The target is a Luteibacter protein containing an antitoxin Xre/MbcA/ParS-like toxin-binding domain; the sequence used here may cover just one domain. Its binding site is a mostly helical surface where hydrophobic side chains lie among charged ones, and the binder is a nanobody.

Target sequence: MADRIMRRIADLAYGIDPDHQAVWDWLLLTPIQELGGRTAVEIALAGEGECVVSLLESVAAGKRNL

Starting nanobody: QVQLQESGGGLVQPGGSLRLSCAASGRTDGISAVSWFRQAPGKEREFVATALLSALLTFYADSVQGRFTVSRDNAKNTVYLQMNSLKPEDTAVYYCAILKLGPDGVYKWYWGQGTQVTVSS

Here is the predicted structure of the unmutated complex.
């Protein structure tokens, strides 16, 4: 379950930024203000990874910047 | 609390190999991710590799993909970074970092002190 959501998150992020180093630096270490200041990996490990998916889908659609 | 000890750094020729170790001691329950980062002089820290959920789910920076492998020895609470086909561009201080549940009930990152890797022709 968690591995499936993490792969989905990674795939969405790669679609936004193909630099895998920058993507993983962001996913691991950057607080997401609107999701309580937690990083994407923290949110996914807490079982709330669909919130990150929704955020990234909005960014990919051009409706939001990170 | 959890303490991290990196080891295995050193001086190596281009094309050589090194294995870095990150040994966790103290409060080691609830470790959910182990990651390796590196920092070269005058540069920002950069992601190298991560192992999520007991190392079944691994990801790598493009620059190390196919050359570096993260692995875990569950019996020893130790994570490894096997570094093959080393290049001068891999020269950096390497840090391990662990994501675990902190004392306040939220996940937190804990960092090691770093180990120097120097790849020199």
């Amino acid at each position: 379950m968690a591995d499936r959501i993490m792969r989905r998150i990674a795939d969405l992020a790669y679609g936004i930024d193909p630099d895998h180093q920058a993507v993983w630096d962001w996913l691991l270490l950057t607080p997401i203000q609107e999701l309580g200041g937690r990083t994407a990996v923290e949110i996914a490990l807490a079982g709330e990874g669909e919130c990150v998916v929704s955020l990234l889908e909005s960014v990919a659609a051009g409706k939001r910047n990170l | 609390q959890v303490q991290l000890q990196e080891s295995g750094g050193g001086l190596v020729q281009p094309g050589g190999s090194l294995r870095l170790s990150c040994a966790a001691s103290g409060r080691t329950d609830g470790i959910s991710a182990v990651s390796w980062f590196r920092q070269a002089p005058g540069k920002e820290r950069e992601f190298v590799a991560t192992a999520l959920l007991s190392a079944l789910l691994t990801f790598y920076a493009d620059s190390v993909q196919g050359r570096f492998t993260v692995s875990r020895d569950n019996a020893k609470n130790t994570v490894y970074l096997q570094m093959n086909s080393l290049k001068p561009e891999d020269t950096a201080v390497y840090y391990c970092a662990i994501l675990k549940l902190g004392p306040d009930g939220v996940y937190k990152w804990y960092w090691g002190q770093g180990t120097q890797v120097t790849v020199s022709s």

Residues are numbered sequentially along each chain, not by an antibody scheme. All structures and binding outcomes here are predictions, with no affinity measurements behind them.

At the start, the nanobody's framework covers target Gln21, Trp24, Asp25, Leu28 and Leu29. Its CDR2 loop meets target Trp24, Leu45 and the helix bearing Asp3, Met6 and Arg7, while CDR3 reaches Leu28, Leu29 and Glu42. Each step modifies the running best, initially this design, and is compared with it.

## Step 1: Ser35 and Leu99

Ser35→Asp changes a CDR1 residue that grazes target Leu28, and Leu99→Trp a CDR3 residue lying against target Glu42. The predicted effect is strongly negative. No reliable binding geometry emerges. A charge beside a leucine or an oversized ring could be responsible, but the two cannot be separated.

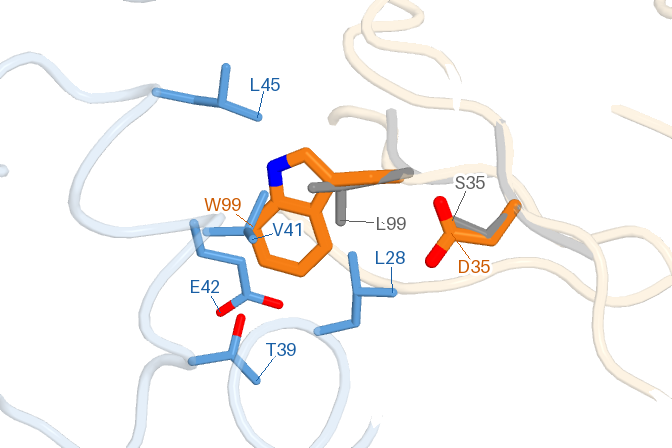
Ser35→Asp and Leu99→Trp overlaid on the earlier pose, with old side chains gray, new ones orange, and target residues including Leu28 and Glu42 blue. In every panel, a dashed line is a polar contact in that particular model; the text counts only contacts that most of the models share.

## Step 2: Leu57

In CDR2, Leu57→His replaces a side chain resting on target Asp3 and Arg7. The variant is a poorer predicted binder, and its placement is uncertain. Charged residues also have hydrocarbon segments, which leucine may cover better than a polar ring does.

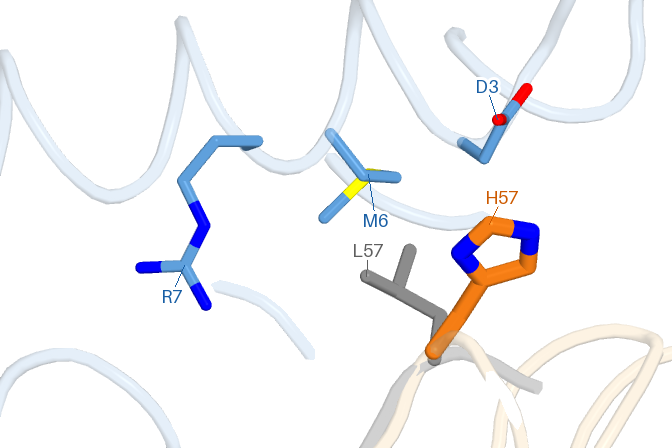
Leu57→His beside target Asp3, Met6 and Arg7.

## Step 3: Leu52 and Phe59

Leu52→Asn and Phe59→Tyr alter two CDR2 residues that touch target Trp24, the leucine also meeting Met6. The pair is computed to be highly unfavorable. The complex cannot be modelled with confidence. Both substitutions bring polar groups to a hydrophobic patch, where shedding water is probably costly.

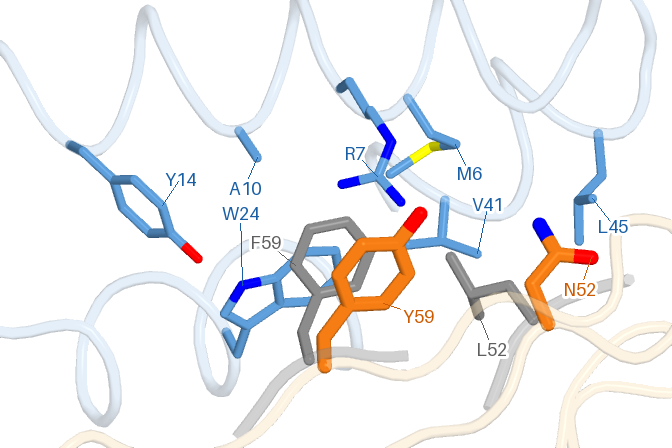
Leu52→Asn and Phe59→Tyr overlaid on the earlier pose, near target Met6, Tyr14 and Trp24.

## Step 4: Thr50

Thr50→Asn changes another CDR2 neighbor of target Trp24. The predicted effect is negative, leaving no dependable pose. Asparagine lacks threonine's methyl group and may make a less suitable partner for the indole ring.

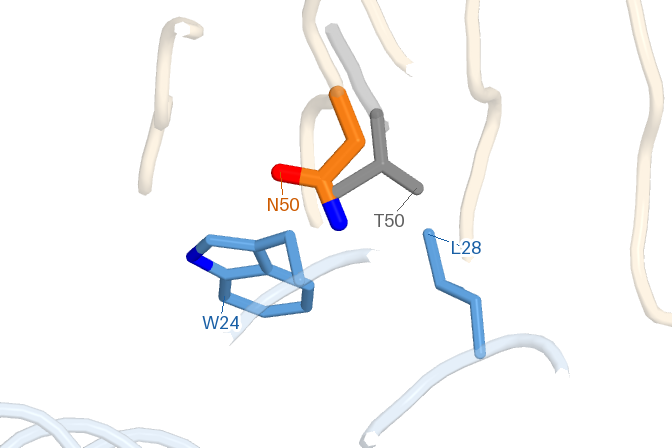
Thr50→Asn beside target Trp24 and Leu28.

## Step 5: Leu53

Leu53→Arg puts a charge where CDR2 touches target Ala2 and Leu45. Predicted binding is essentially unchanged, and leucine stays. Arginine loses Ala2 but still lies against Leu45 and hydrogen-bonds to its backbone, apparently an even trade.

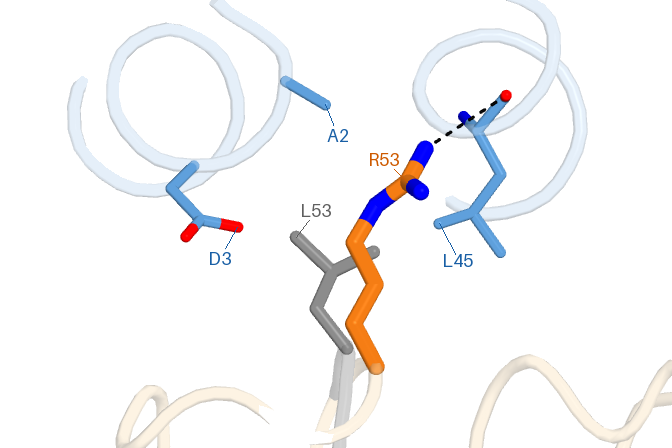
Leu53→Arg with target Ala2, Asp3 and Leu45.

## Step 6: Leu99

Leu99→Lys replaces the CDR3 leucine next to target Glu42. This is a much poorer predicted binder, with no well-defined placement. Opposite charges might suggest a salt bridge, but the position seems to depend on nonpolar packing instead.

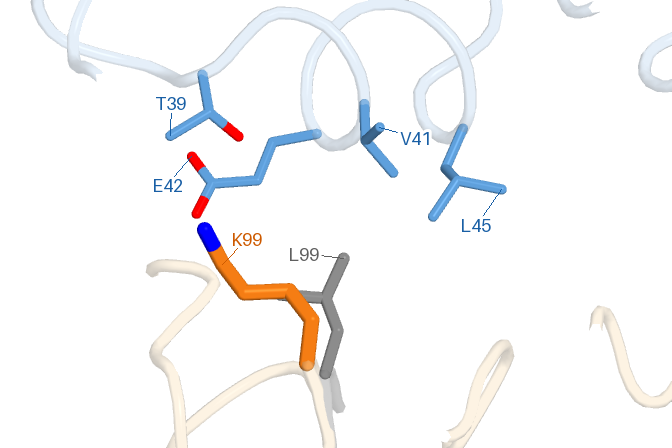
Leu99→Lys overlaid on the earlier pose, near target Val41, Glu42 and Leu45.

## Step 7: Thr58

Thr58→Ile alters a CDR2 residue with no consistent target contact. The substitution is computed to be unfavorable. The pose becomes uncertain, and the contacts offer no explanation.

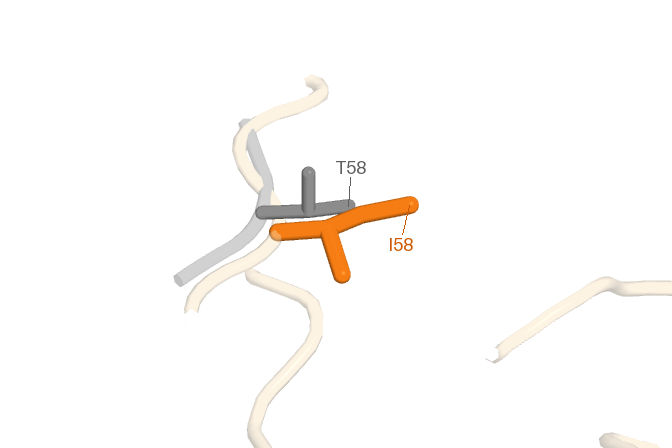
Thr58→Ile, with no target residue near enough to draw.

## Step 8: Tyr107

Tyr107→Phe removes the hydroxyl from a CDR3 ring that rests on target Glu42. The predicted effect is strongly positive, and the variant becomes the running best. Phenylalanine keeps the Glu42 contact and adds target Leu45. Without a hydroxyl needing water or a hydrogen-bond partner, the ring can probably settle more closely against this helix.

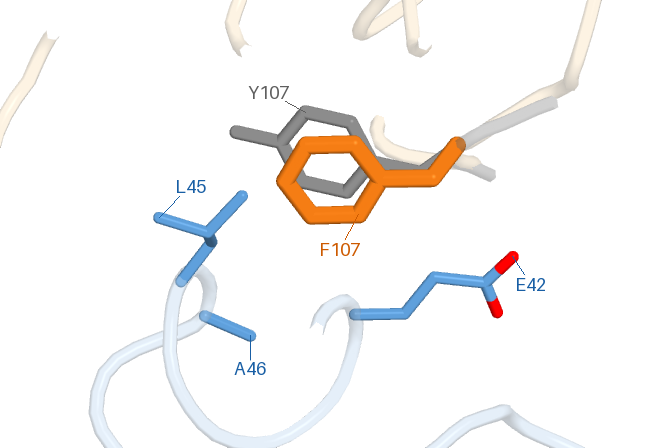
Tyr107→Phe beside target Glu42, Leu45 and Ala46.

## Step 9: Phe59 and Phe107

Phe59→Leu and Phe107→Gly remove two binder rings, the first from target Trp24 and the second from Glu42 and Leu45. The result is a poorer predicted binder. Leu59 still touches Trp24, whereas Gly107 offers only a backbone hydrogen bond to Glu42. Binder Thr50 and Leu101 pick up target Leu28 and Leu45, respectively, while binder Leu57 leaves Asp3. These gains apparently fail to replace the lost aromatic surface.

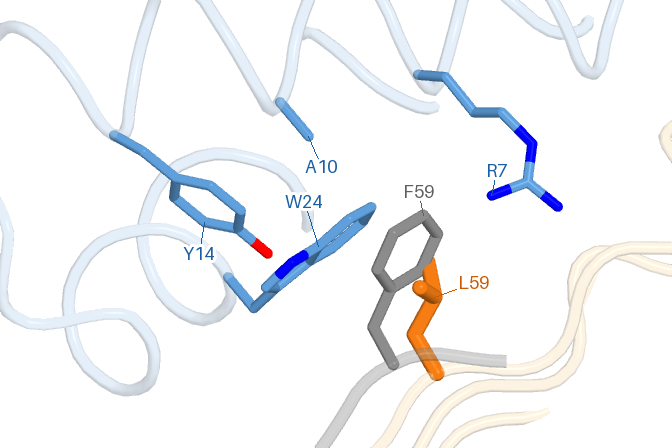
Phe59→Leu among target Arg7, Ala10, Tyr14 and Trp24.

## Step 10: Leu99

Leu99→Tyr introduces a ring where the binder's leucine meets target Glu42. It is computed to be very unfavorable. No trustworthy pose results; tyrosine may be too bulky to share this space with binder Phe107.

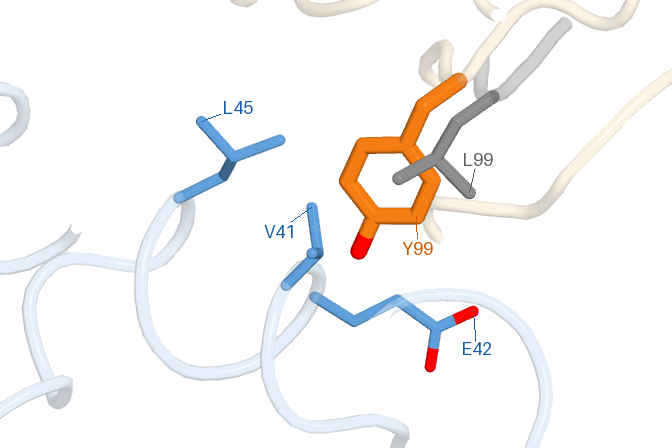
Leu99→Tyr near target Val41, Glu42 and Leu45.

## Step 11: Thr50 and Ser54

Thr50→Trp enlarges a CDR2 contact with target Trp24, while Ser54→Asp changes a residue that just brushes target Leu45. Together their predicted effect is strongly negative. Trp50 reaches target Met6, Trp24, Leu28 and Val41, and Asp54 makes no lasting contact. Despite some gains elsewhere, binder Arg45 loses its salt bridge to Asp25, Trp109 its hydrogen bond to the Leu28 backbone, and Trp111 its contact with Leu29. The large ring may shift the whole interface, although the aspartate could also contribute.

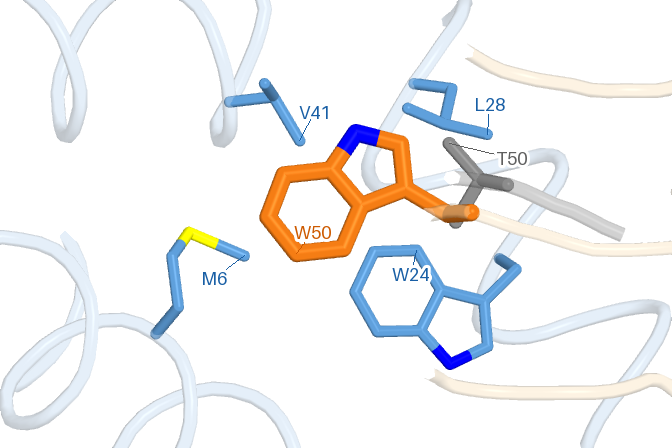
Thr50→Trp among target Met6, Trp24, Leu28 and Val41.

## Step 12: Ser32 and Ala33

In CDR1, Ser32→Glu replaces a residue that skims target Leu45, and Ala33→Leu one without a regular partner. The variant is a better predicted binder, and both substitutions are carried forward. Glu32 now lies against target Leu45, and Leu33 against Leu28. Binder Phe47 and Asp62 gain hydrogen bonds to target Asp25 and His20, respectively, though Asp62 also nears the like-charged Asp19, and binder Arg45 and Trp111 lose their contacts. Longer side chains plausibly cover the target's leucines more fully, but neither substitution can be credited alone.

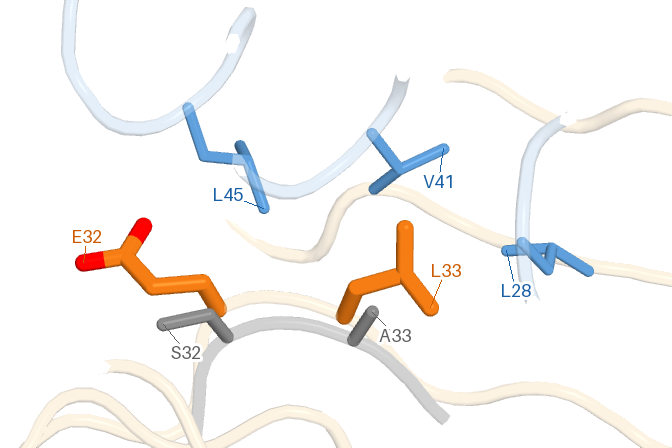
Ser32→Glu and Ala33→Leu near target Leu28, Val41 and Leu45.

## Step 13: Leu99

Leu99→Tyr is now made alongside the altered CDR1, with the leucine still touching target Glu42. The predicted effect is negative. Tyr99 contacts target Glu42 and Leu45, but binder Phe107 loses both. This suggests that the rings compete for one surface, a cost that a new hydrogen bond from binder Trp109 to Glu42 does not offset.

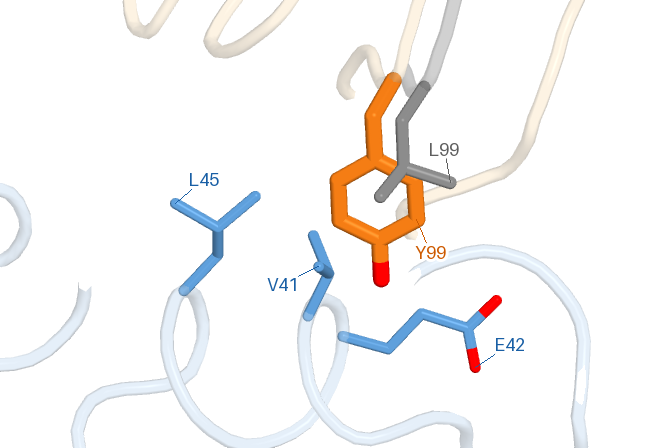
Leu99→Tyr beside target Val41, Glu42 and Leu45.

## Step 14: Leu52

Leu52→Phe enlarges a CDR2 residue that now rests on target Met6. The computed effect is neutral, so leucine remains. Phenylalanine reaches target Met6, Trp24, Val41 and Leu45. There seems to be room for a larger hydrophobic group, yet wider contact need not improve predicted binding.

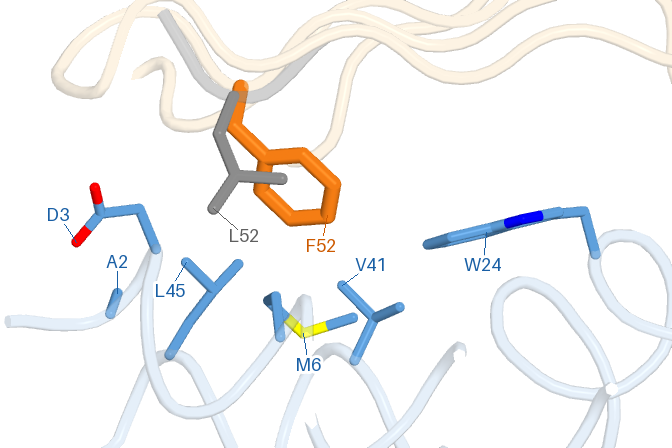
Leu52→Phe among target Met6, Trp24, Val41 and Leu45.

## Step 15: Leu99 and Phe107

Leu99→Tyr and Phe107→Tyr change both CDR3 residues on target Glu42, the latter also touching Leu45. This variant is a far poorer predicted binder. Tyr99 takes up Glu42 and Leu45, leaving Tyr107 without a stable contact. The crowding inferred in step 13 probably combines with the hydroxyl penalty suggested by step 8.

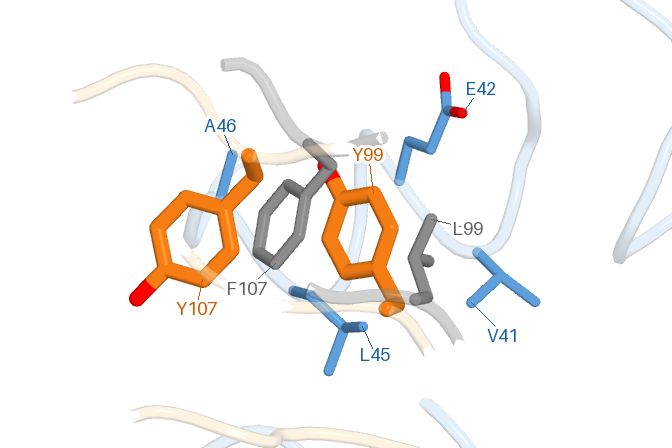
Leu99→Tyr and Phe107→Tyr near target Glu42, Leu45 and Ala46.

## Step 16: Phe107

Phe107→Trp expands the binder ring lying on target Glu42 and Leu45. The substitution is computed to be unfavorable. Both contacts persist, and binder Leu99 gains Leu45, so lost contacts do not explain it. The larger, partly polar indole may simply fit less well.

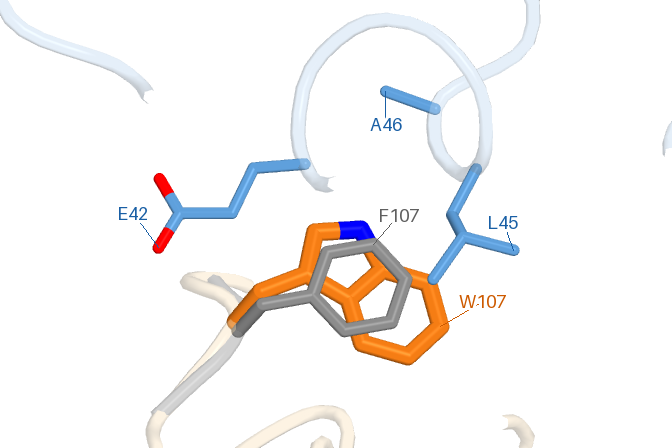
Phe107→Trp beside target Glu42, Leu45 and Ala46.

## Step 17: Leu57 and Phe59

Leu57→Arg and Phe59→Glu add charges to CDR2, where the leucine currently touches target Asp3 and the phenylalanine spans Met6, Arg7, Ala10 and Trp24. The predicted effect is sharply negative. Arg57 forms a salt bridge with Asp3 but sits near positively charged Arg7, and Glu59 retains only Trp24. Repulsion and lost hydrophobic coverage likely outweigh the ion pair.

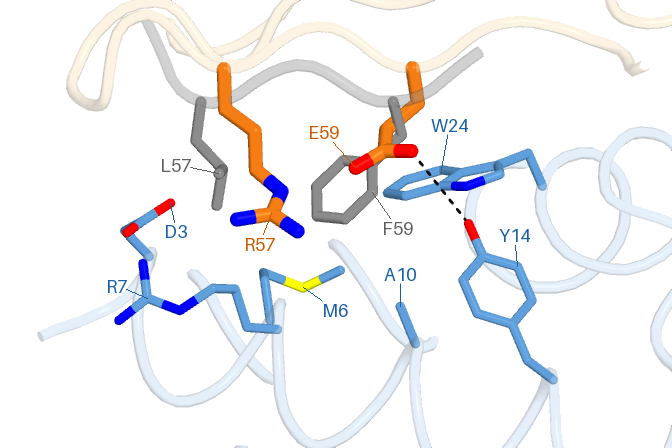
Leu57→Arg and Phe59→Glu with target Asp3, Arg7, Ala10 and Trp24.

## Step 18: Glu32 and Ser35

Glu32→Arg reverses a CDR1 charge beside target Leu45, and Ser35→Asn enlarges a residue in marginal contact with target Leu28. The combination is computed to be strongly unfavorable, and no credible pose is found. As in step 1, position 35 may lack room, but neither step tests it alone.

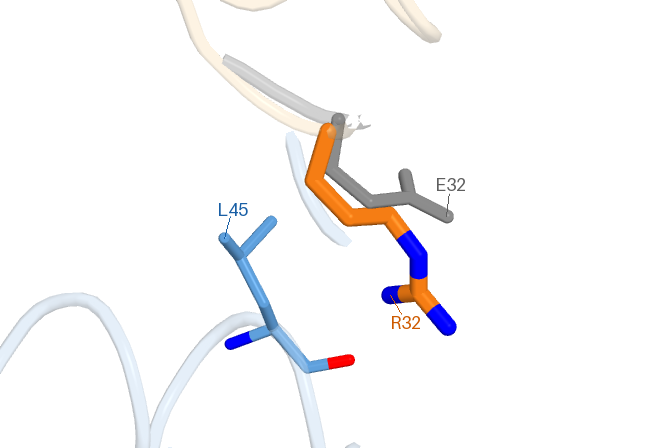
Glu32→Arg overlaid on the earlier pose, beside target Leu45.

## Step 19: Ala55

Ala55→Trp replaces a small CDR2 side chain touching target Asp3. The variant is a better predicted binder and becomes the running best. Trp55 has no persistent target contact, but neighboring Ser54 gains a hydrogen bond to Asp3. The benefit may therefore be indirect, arising from the loop's conformation.

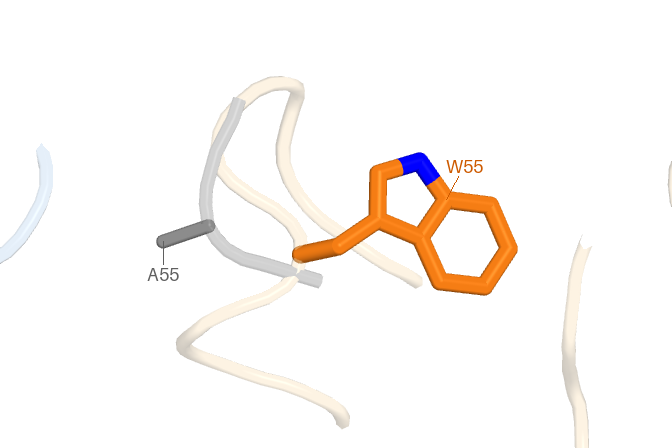
Ala55→Trp with the old binder overlaid on the new pose and no target residue near enough to draw.

## The final design

The best design overall carries Ser32→Glu, Ala33→Leu, Ala55→Trp and Tyr107→Phe. It is a far better predicted binder than the starting nanobody, and its interface is modelled with confidence.

Final sequence: QVQLQESGGGLVQPGGSLRLSCAASGRTDGIELVSWFRQAPGKEREFVATALLSWLLTFYADSVQGRFTVSRDNAKNTVYLQMNSLKPEDTAVYYCAILKLGPDGVFKWYWGQGTQVTVSS

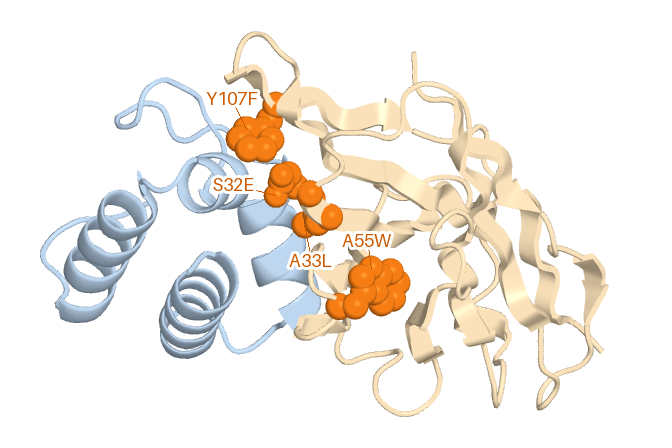
The final complex, with the target pale blue, the binder pale orange, and side chains that differ from the start as orange spheres.

The predictions favor a binder that covers this target with well-fitted nonpolar side chains, even around its charged residues. The clearest preferences lie in CDR3. Phenylalanine at 107, which ends up against target Glu42, Leu45 and Ala46, is preferred to tyrosine or tryptophan, and leucine at 99 is preferred to lysine or tyrosine.

In CDR2, the favored arrangement has compact Thr50 against target Trp24, with hydrophobic residues at 52, 57 and 59 along the helix running from target Asp3 to Ala10. Position 52 tolerates phenylalanine and 53 tolerates arginine, while tryptophan at 55 seems to help indirectly. In CDR1, Glu32 and Leu33 are favored as a pair, although only Glu32 keeps a clear contact in the final model.

Binder Phe37, Phe47 and Trp109 cover the region around target Leu28, and binder Asp62 hydrogen-bonds to target His20. These positions are never varied, so their preferences remain untested.

The predictions argue against trading nonpolar packing for a prospective salt bridge, adding polarity near target Trp24, or placing bulky rings at binder positions 50 and 99, where new contacts appear to come at the expense of existing ones.